Design review of a minibinder against a DUF192 domain-containing protein

The surface that this binder covered combines a patch of aromatic and aliphatic side chains with exposed loop backbone, bordered by arginines and glutamates. It belongs to a DUF192 domain-containing protein from the bacterial candidate phyla.

Target sequence: MRGGEAVNKLLPYIFLLCLFLSCKEKKTLIYVGGIPLQIQVADSPGERERGLSGRKKIDGGMLFVFEEEGIHPFWMKDTYIPLSIAFIDRDGVIVSIRHMEPLYENRLYVPPKPILYTLEVEMGWYEKNGVNVGDSVTVRR

Starting binder, 67 residues: GPLPVEDLRIIRARANGRRYTLYRILTAEGRLFLVIRPVDGPPENDVVLYLDEEEFEEVIASFEIID

A model of the two together, with the target as the first chain:
């Protein structure tokens, strides 16, 4: 029984480790108005569609990268975490910041002009860190 | 996250002496939205309507289409 129980307890740890390694999201360090932030990047159609839906907590945030600058509306379908979104133009400049309440799929967040990126963070993060419209988002200091 | 858009049209319009940008947004799952944005207003003032095609035509008919 001891050998069998030790193997059983080790199996869950091995499984959890494999989950971390195989499901570990790509992380990128970005600077938002000069504030460093580790975020997950969503730069494929599937990653963008999944977004942060279904998650109960956020780890830093998610940067959405589109193939073309355009009007890319957002919504909070199946999204439990209250979020703030920055709409970011092709030059990396924040053009709009909105607060997004959970689970309202009949509310849309349409950027005021064409954008190439968006950054979703926990609600209030921009205010807490003094980040405003006109600030830059970069991968370098 | 991003809305799965099948088609998005930008319609410039006027009503009651005011100018609007209208977004006709058809989602991949077939939902039709009309977003009504005053040209001089912030995005927070958007009116978002979930409509069928007949309702869309009825609402759009209350605007003078510029382009």
């Amino acid at each position: 029984m001891r050998g069998g129980e030790a193997v059983n307890k080790l199996l869950p740890y091995i499984f959890l480790l494999c989950l971390f390694l195989s499901c570990k999201e790509k992380k990128t360090l970005i600077y938002v108005g000069g504030i460093p932030l580790q975020i997950q990047v969503a730069d494929s159609p599937g990653e963008r569609e999944r977004g942060l839906s279904g998650r109960k907590k956020i780890d830093g945030g998610m940067l959405f990268v589109f193939e073309e600058e355009g009007i890319h509306p957002f919504w909070m379908k199946d999204t439990y975490i209250p979020l703030s979104i920055a709409f970011i133009d092709r030059d990396g400049v924040i053009v709009s910041i909105r607060h997004m309440e959970p689970l309202y799929e009949n509310r849309l967040y349409v950027p005021p002009k064409p954008i190439l990126y968006t950054l979703e963070v926990e609600m209030g993060w921009y205010e807490k860190n003094g980040v405003n419209v006109g600030d830059s988002v970069t991968v370098r200091r | 996250g991003p809305l799965p858009v099948e088609d998005l049209r930008i319609i410039r319009a006027r009503a009651n002496g005011r100018r609007y940008t209208l977004y006709r947004i058809l989602t991949a799952e077939g939902r039709l939205f009309l977003v009504i944005r005053p040209v001089d207003g912030p995005p927070e003032n958007d009116v978002v309507l979930y409509l069928d095609e007949e309702e869309f035509e009825e609402v759009i008919a209350s605007f003078e289409i510029i382009d």

All structures were predicted by computer, and all outcomes came from scoring their interfaces rather than from measurement.

In the starting model, the binder's N-terminal loop lay along target Pro73 to Trp75, held by backbone hydrogen bonds from binder Gly1 and Leu3. The binder's strands covered target Ile71, Pro73, Leu108 and Val110, and another binder loop reached target Arg98 and Pro112. A script chose the substitutions, and each trial was built on and compared with the best design so far.

Trial 1, G1V/R31Y/R37W/V48L, was far inferior to the starting design by the score. Binder Arg31 had formed a salt bridge with target Glu105, and binder Arg37 had donated hydrogen bonds to the backbone of target Val110 and Pro111. The aromatic replacements kept none of these polar links. There were gains too, with binder Val1 touching target Gly51 and binder Leu48 reaching target Asn106 and Arg107. The losses may have outweighed them, but no single substitution could be blamed.

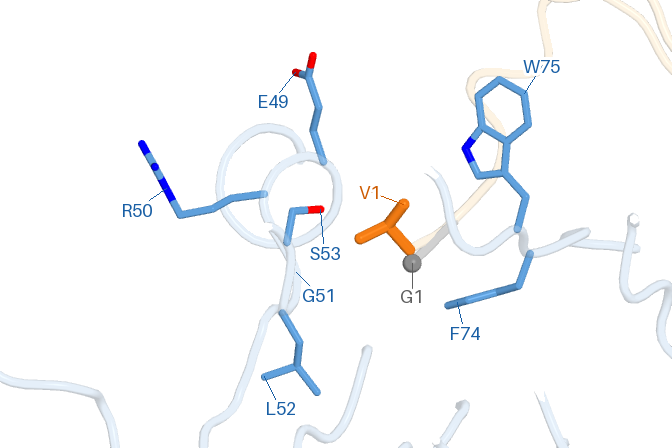
G1V beside target Gly51, Phe74 and Trp75, with the old side chain in gray, the new one in orange and target residues in blue. Here and below, any dashes link polar atoms that lie close in one sampled model; the text goes by what most predictions agree on, which may be fewer bonds.

Trial 2, L8Y, was predicted to destabilize the complex greatly. In the binder's first strand, Leu8 had rested against target Ile71 and Pro73. Tyrosine added a hydrogen bond to the backbone of Ile71 but left the proline, which suggests that a long, flat ring fitted this nonpolar spot less well than leucine. The starting design stayed in place.

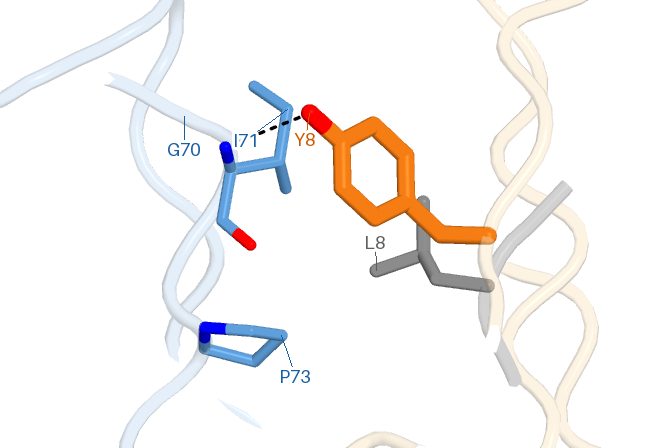
L8Y with target Gly70, Ile71 and Pro73.

Trial 3, V48T, was superior by the score and became the best design so far. Valine in the binder's fourth strand had touched only target Leu108. Threonine lay against target Asn106, Arg107 and Leu108 and formed a hydrogen bond to the Leu108 backbone, while binder Ile25 and Val35 also came into contact with that leucine. Threonine has the branched, strand-friendly shape of valine with a hydroxyl in place of a methyl, so it probably satisfied exposed backbone without adding bulk.

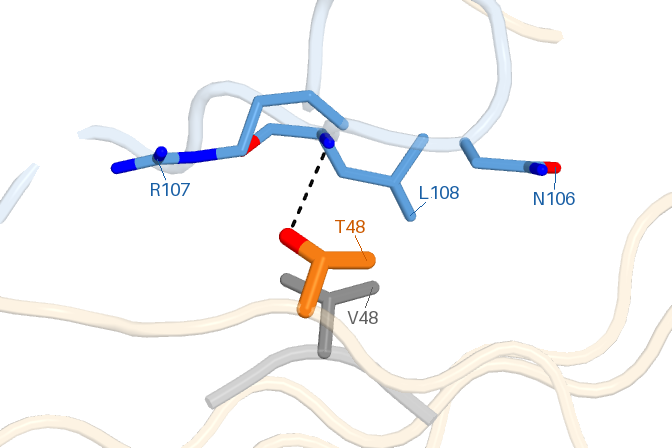
V48T with target Asn106, Arg107 and Leu108.

Trial 4, I10F, left the score essentially level and was not kept. Binder Ile10, in the first strand, had only grazed target Ile71, and phenylalanine found no lasting partner. The position appeared too peripheral for a larger side chain to help.

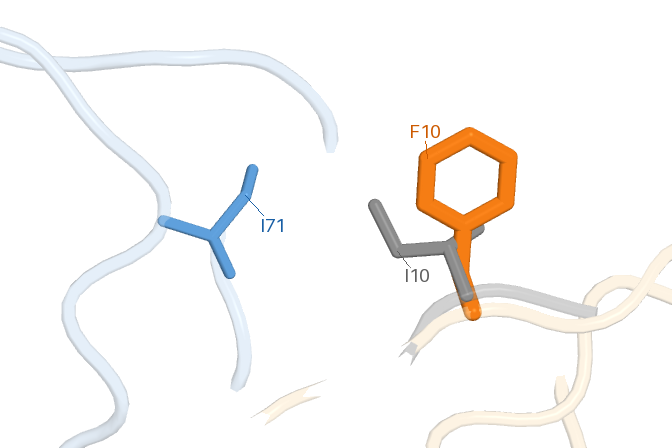
I10F near target Ile71.

Trial 5, P43V, was predicted to stabilize the complex and was carried forward with V48T. Proline in this binder loop had contacted target Pro112, whereas valine reached both Pro112 and target Arg98. Nearby, the backbone of binder Glu44 gained a hydrogen bond to target Arg107, and binder Arg37 settled against target Val110. Removing the proline ring may have let the loop fit the surface more closely.

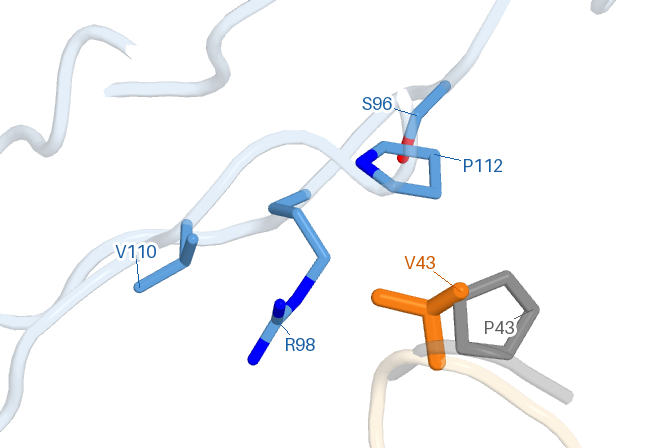
P43V with target Ser96, Arg98, Val110 and Pro112.

Trial 6, P2A/Y23F/P38L/Y50V, was superior by the score, and all four substitutions entered the best design so far. Binder Ala2 gave up proline's contact with target Phe64, stayed against target Arg48, Phe66 and Phe74, and gained a backbone hydrogen bond with Arg48. Unlike proline, alanine has an amide hydrogen to donate, which could explain that bond. In the binder's strands, Phe23 touched target Ile71 as well as Val110, and Val50 kept tyrosine's contact with target Asn106. Binder position 38 had no consistent target contact before or after. The gain could be assigned only to the set.

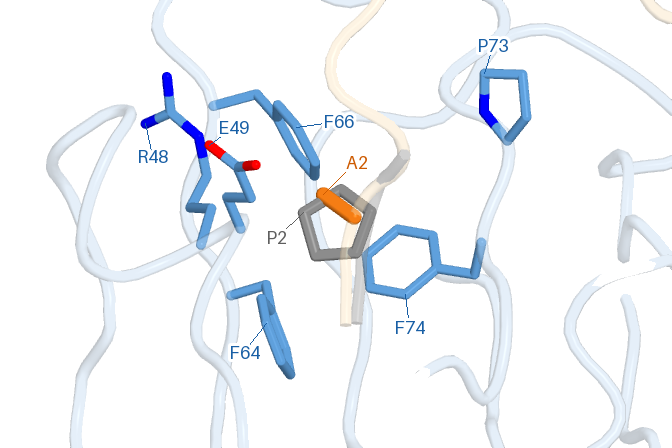
P2A with target Arg48, Phe64, Phe66 and Phe74.

Trial 7, L3F/E29F/F33Y/E44A, was inferior by the score and was dropped. Binder Phe3 kept leucine's partners, although binder Ile25 shifted from target Pro73 to Leu108. Binder Tyr33 traded contact with target Trp75 and Asn106 for a hydrogen bond to the backbone of target Glu105, and binder Ala44 scarcely reached target Arg98. Replacing binder Glu29 removed a likely repulsion from target Glu49, but any benefit was apparently outweighed.

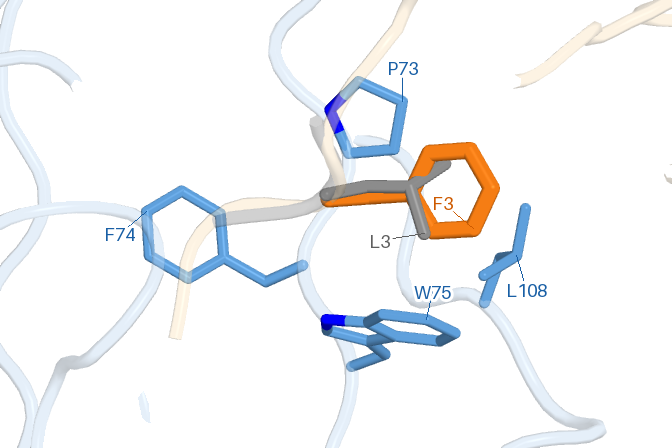
L3F with target Pro73, Phe74, Trp75 and Leu108.

Trial 8, I10V, made no appreciable difference to predicted stability and was not adopted. The shorter binder side chain lost its marginal contact with target Ile71. Neither enlarging nor trimming this first-strand residue had mattered.

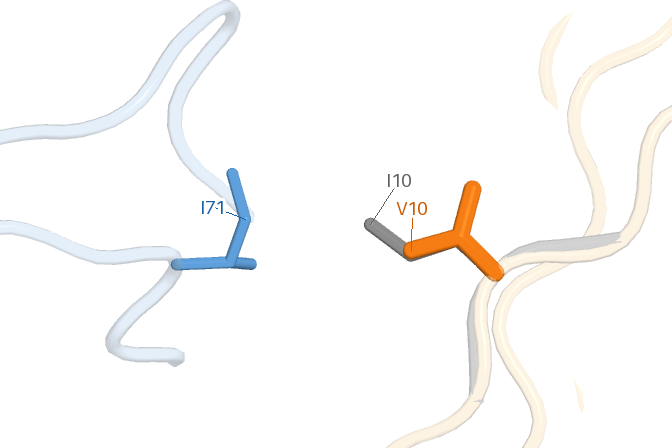
I10V near target Ile71.

Trial 9, L3Y, was predicted to destabilize the complex and was set aside. Tyrosine in the binder's N-terminal loop preserved the backbone bond to target Pro73 and still met target Pro73, Trp75 and Leu108. Around it, however, binder Phe33 lost target Trp75, and binder Thr48 lost its packing against target Leu108. The larger ring probably crowded its neighbors, a cost that its own contacts would not reveal.

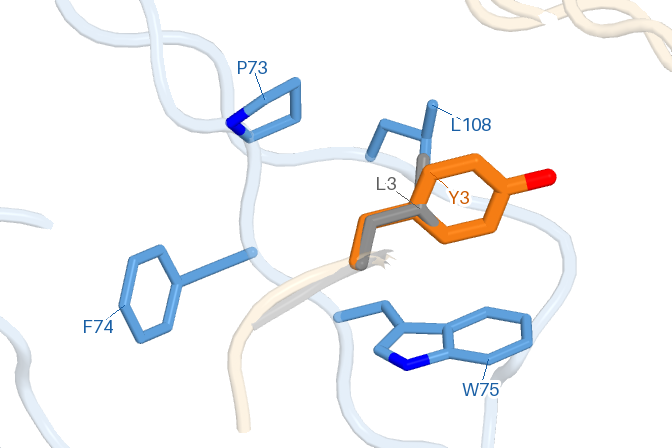
L3Y with target Pro73, Phe74, Trp75 and Leu108.

Trial 10, D46S, proved inferior by the score, so the aspartate stayed. Binder Asp46, a loop residue, had only brushed target Val110, and serine made no persistent contact. Binder Val43 also lost target Arg98. A change in loop shape is possible, but the direct contacts did not explain the result.

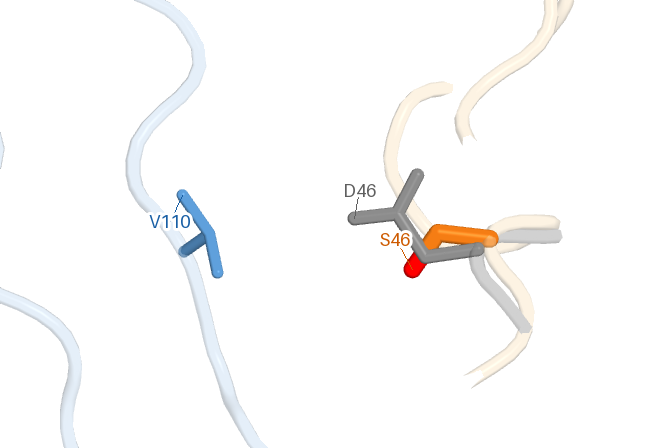
D46S near target Val110.

Trial 11, A2E/I25W/V43F/T48D, was predicted to destabilize the complex severely and was discarded. Salt bridges formed from binder Glu2 to target Arg48 and from binder Asp48 to target Arg107. Yet Asp48 lacked threonine's hydrogen bond to target Leu108, and binder Phe43 no longer touched target Arg98. Binder Trp25 spread over target Ile71, Pro73, Leu108 and Val110, while binder Leu8 lost both its partners. The new contacts seem to have displaced better-fitting ones.

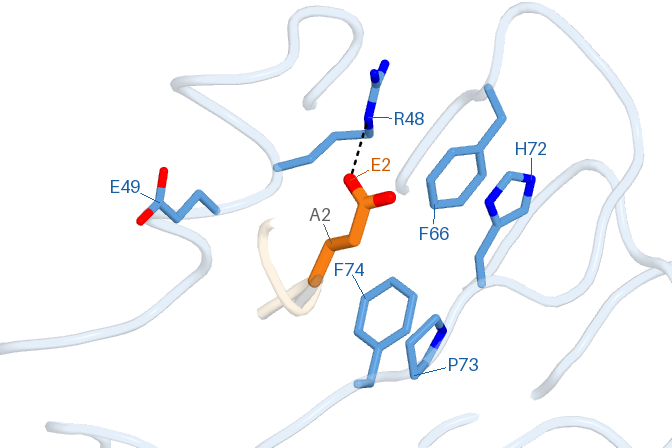
A2E with target Arg48, Glu49, Phe66 and Phe74.

Trial 12, G1L/A2Y/I25L/E44Q, was inferior by the score and was not retained. At the binder's N-terminus, Leu1 added packing against target Glu49, Arg50 and Trp75, and Tyr2 extended to target His72 and Pro73. Binder Leu25 added target Leu108, and binder Gln44 left target Arg98 to bond with the backbone of Ile97. Meanwhile binder Pro4 lost target Trp75, and binder Val5 and Leu8 lost target Pro73. A bulkier tip may have lifted the following residues, though no substitution was isolated.

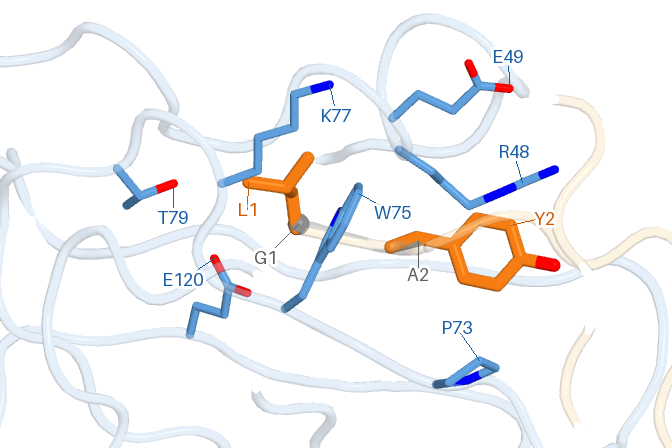
G1L/A2Y with target Arg48, Glu49, Pro73, Trp75 and Glu120.

Trial 13, G1N, scored on a par with the best design so far, which kept its glycine. Asparagine retained the backbone bonds to target Trp75 and Glu120 and added hydrogen bonds to target Thr79 and the Glu49 backbone. Such bonds may only have repaid the cost of taking polar groups out of water.

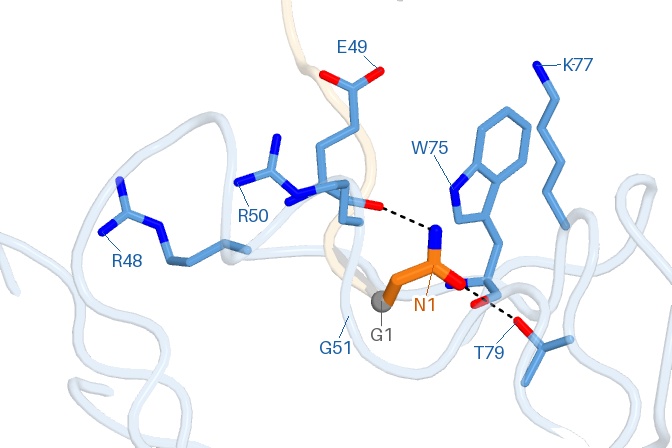
G1N with target Glu49, Trp75 and Thr79.

Trial 14, A2E/P4R/L8F/V35F, was far inferior by the score and was rejected. Binder Glu2 again paired with target Arg48, but binder Arg4 lost proline's contacts with target Glu49 and Trp75, binder Phe8 made no reliable contact, and binder Phe35 lost target Leu108. The bond from binder Gly1 to target Glu120 also disappeared. The behavior of Phe8 echoed the lost packing in L8Y, although the other substitutions could have contributed.

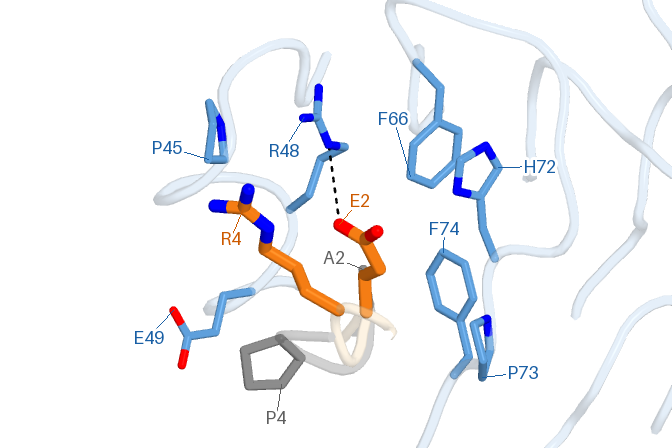
A2E/P4R with target Pro45, Arg48, Glu49 and Phe74.

Trial 15, E44R, was predicted neither to stabilize nor to destabilize the complex noticeably, and it was not kept. Glutamate in this binder loop had leaned on target Arg98, whereas arginine made a hydrogen bond through its own backbone to target Arg107. Tolerance of a full reversal suggested that charge mattered little here.

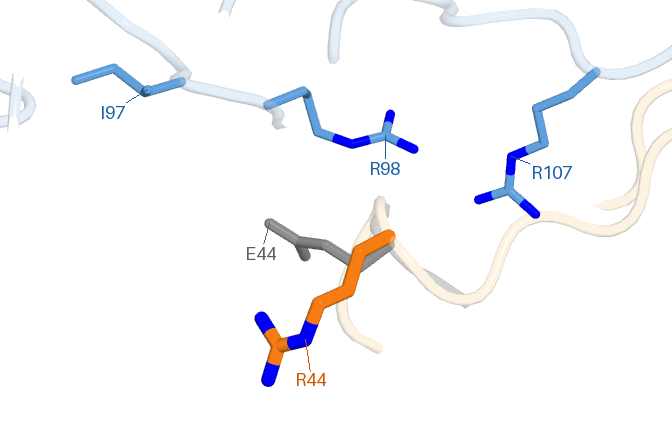
E44R with target Ile97, Arg98 and Arg107.

Trial 16, R31I, was about equal by the score, and arginine remained. Isoleucine in the binder's third strand removed the salt bridge to target Glu105 and put nothing in its place. That bridge therefore looked dispensable, making its loss a less likely explanation for trial 1.

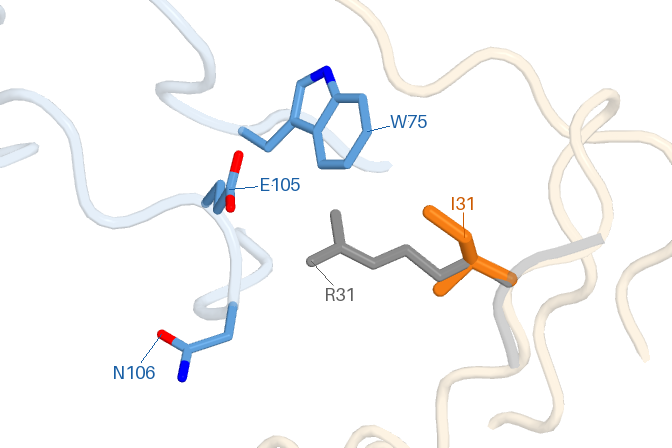
R31I with target Trp75, Glu105 and Asn106.

Trial 17, F33Y, left predicted stability much as it was and was not carried forward. Tyrosine in the binder's third strand kept phenylalanine's contacts with target Trp75, Asn106 and Leu108, and its extra hydrogen bond to the backbone of target Glu105 brought no clear benefit. The decline in trial 7 thus probably arose from the other substitutions or from their combination with this one.

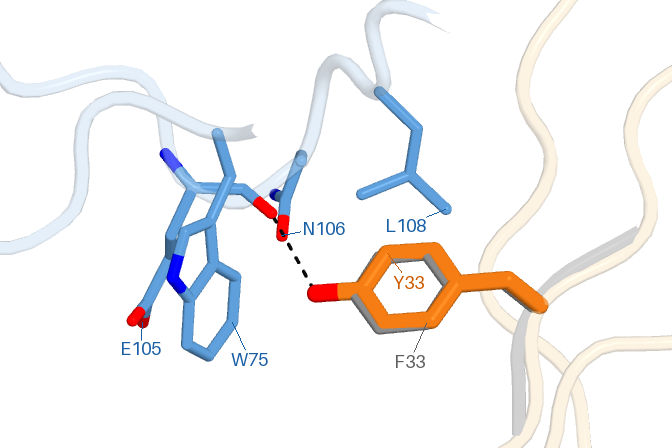
F33Y with target Trp75, Glu105, Asn106 and Leu108.

The best design overall came from trial 6 and carried P2A/Y23F/P38L/P43V/V48T/Y50V. It was far superior to the start by the score, and its interface was predicted with confidence.

Final binder sequence: GALPVEDLRIIRARANGRRYTLFRILTAEGRLFLVIRLVDGPVENDVTLVLDEEEFEEVIASFEIID

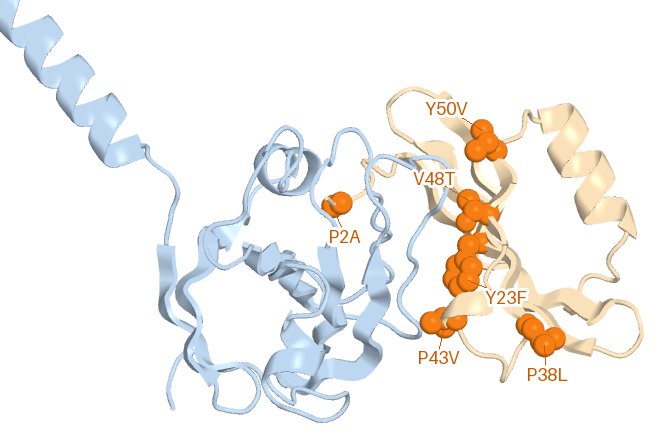
The whole final complex, with the target in pale blue, the binder in pale orange and the side chains that differ from the start as orange spheres.

For this target, the predictions favored a compact N-terminal loop whose backbone bonded to target Arg48, Pro73, Trp75 and Glu120. On the binder, that meant glycine or asparagine at position 1, alanine at 2 (tested only as part of a set), leucine at 3 and proline at 4. Binder Leu8, Phe23, Ile25 and Val35, with phenylalanine or tyrosine at 33, supplied nonpolar cover for target Ile71, Pro73, Trp75, Leu108 and Val110, while binder Arg37 bonded to target backbone. The gains traced to single substitutions came from small, branched binder residues: threonine at 48, bonding to the backbone of target Leu108, and valine at 43, against target Arg98 and Pro112.

The predictions disfavored tyrosine in place of binder Leu3 and especially Leu8, and serine in place of binder Asp46. Sets that put larger aromatics into the nonpolar patch also fared poorly, even when they added salt bridges to target arginines. Binder positions 10, 31 and 44 tolerated the single substitutions tried. Overall, the models favored modest side chains that preserved their neighbors' packing and left the hydrogen bonds to the target's backbone intact.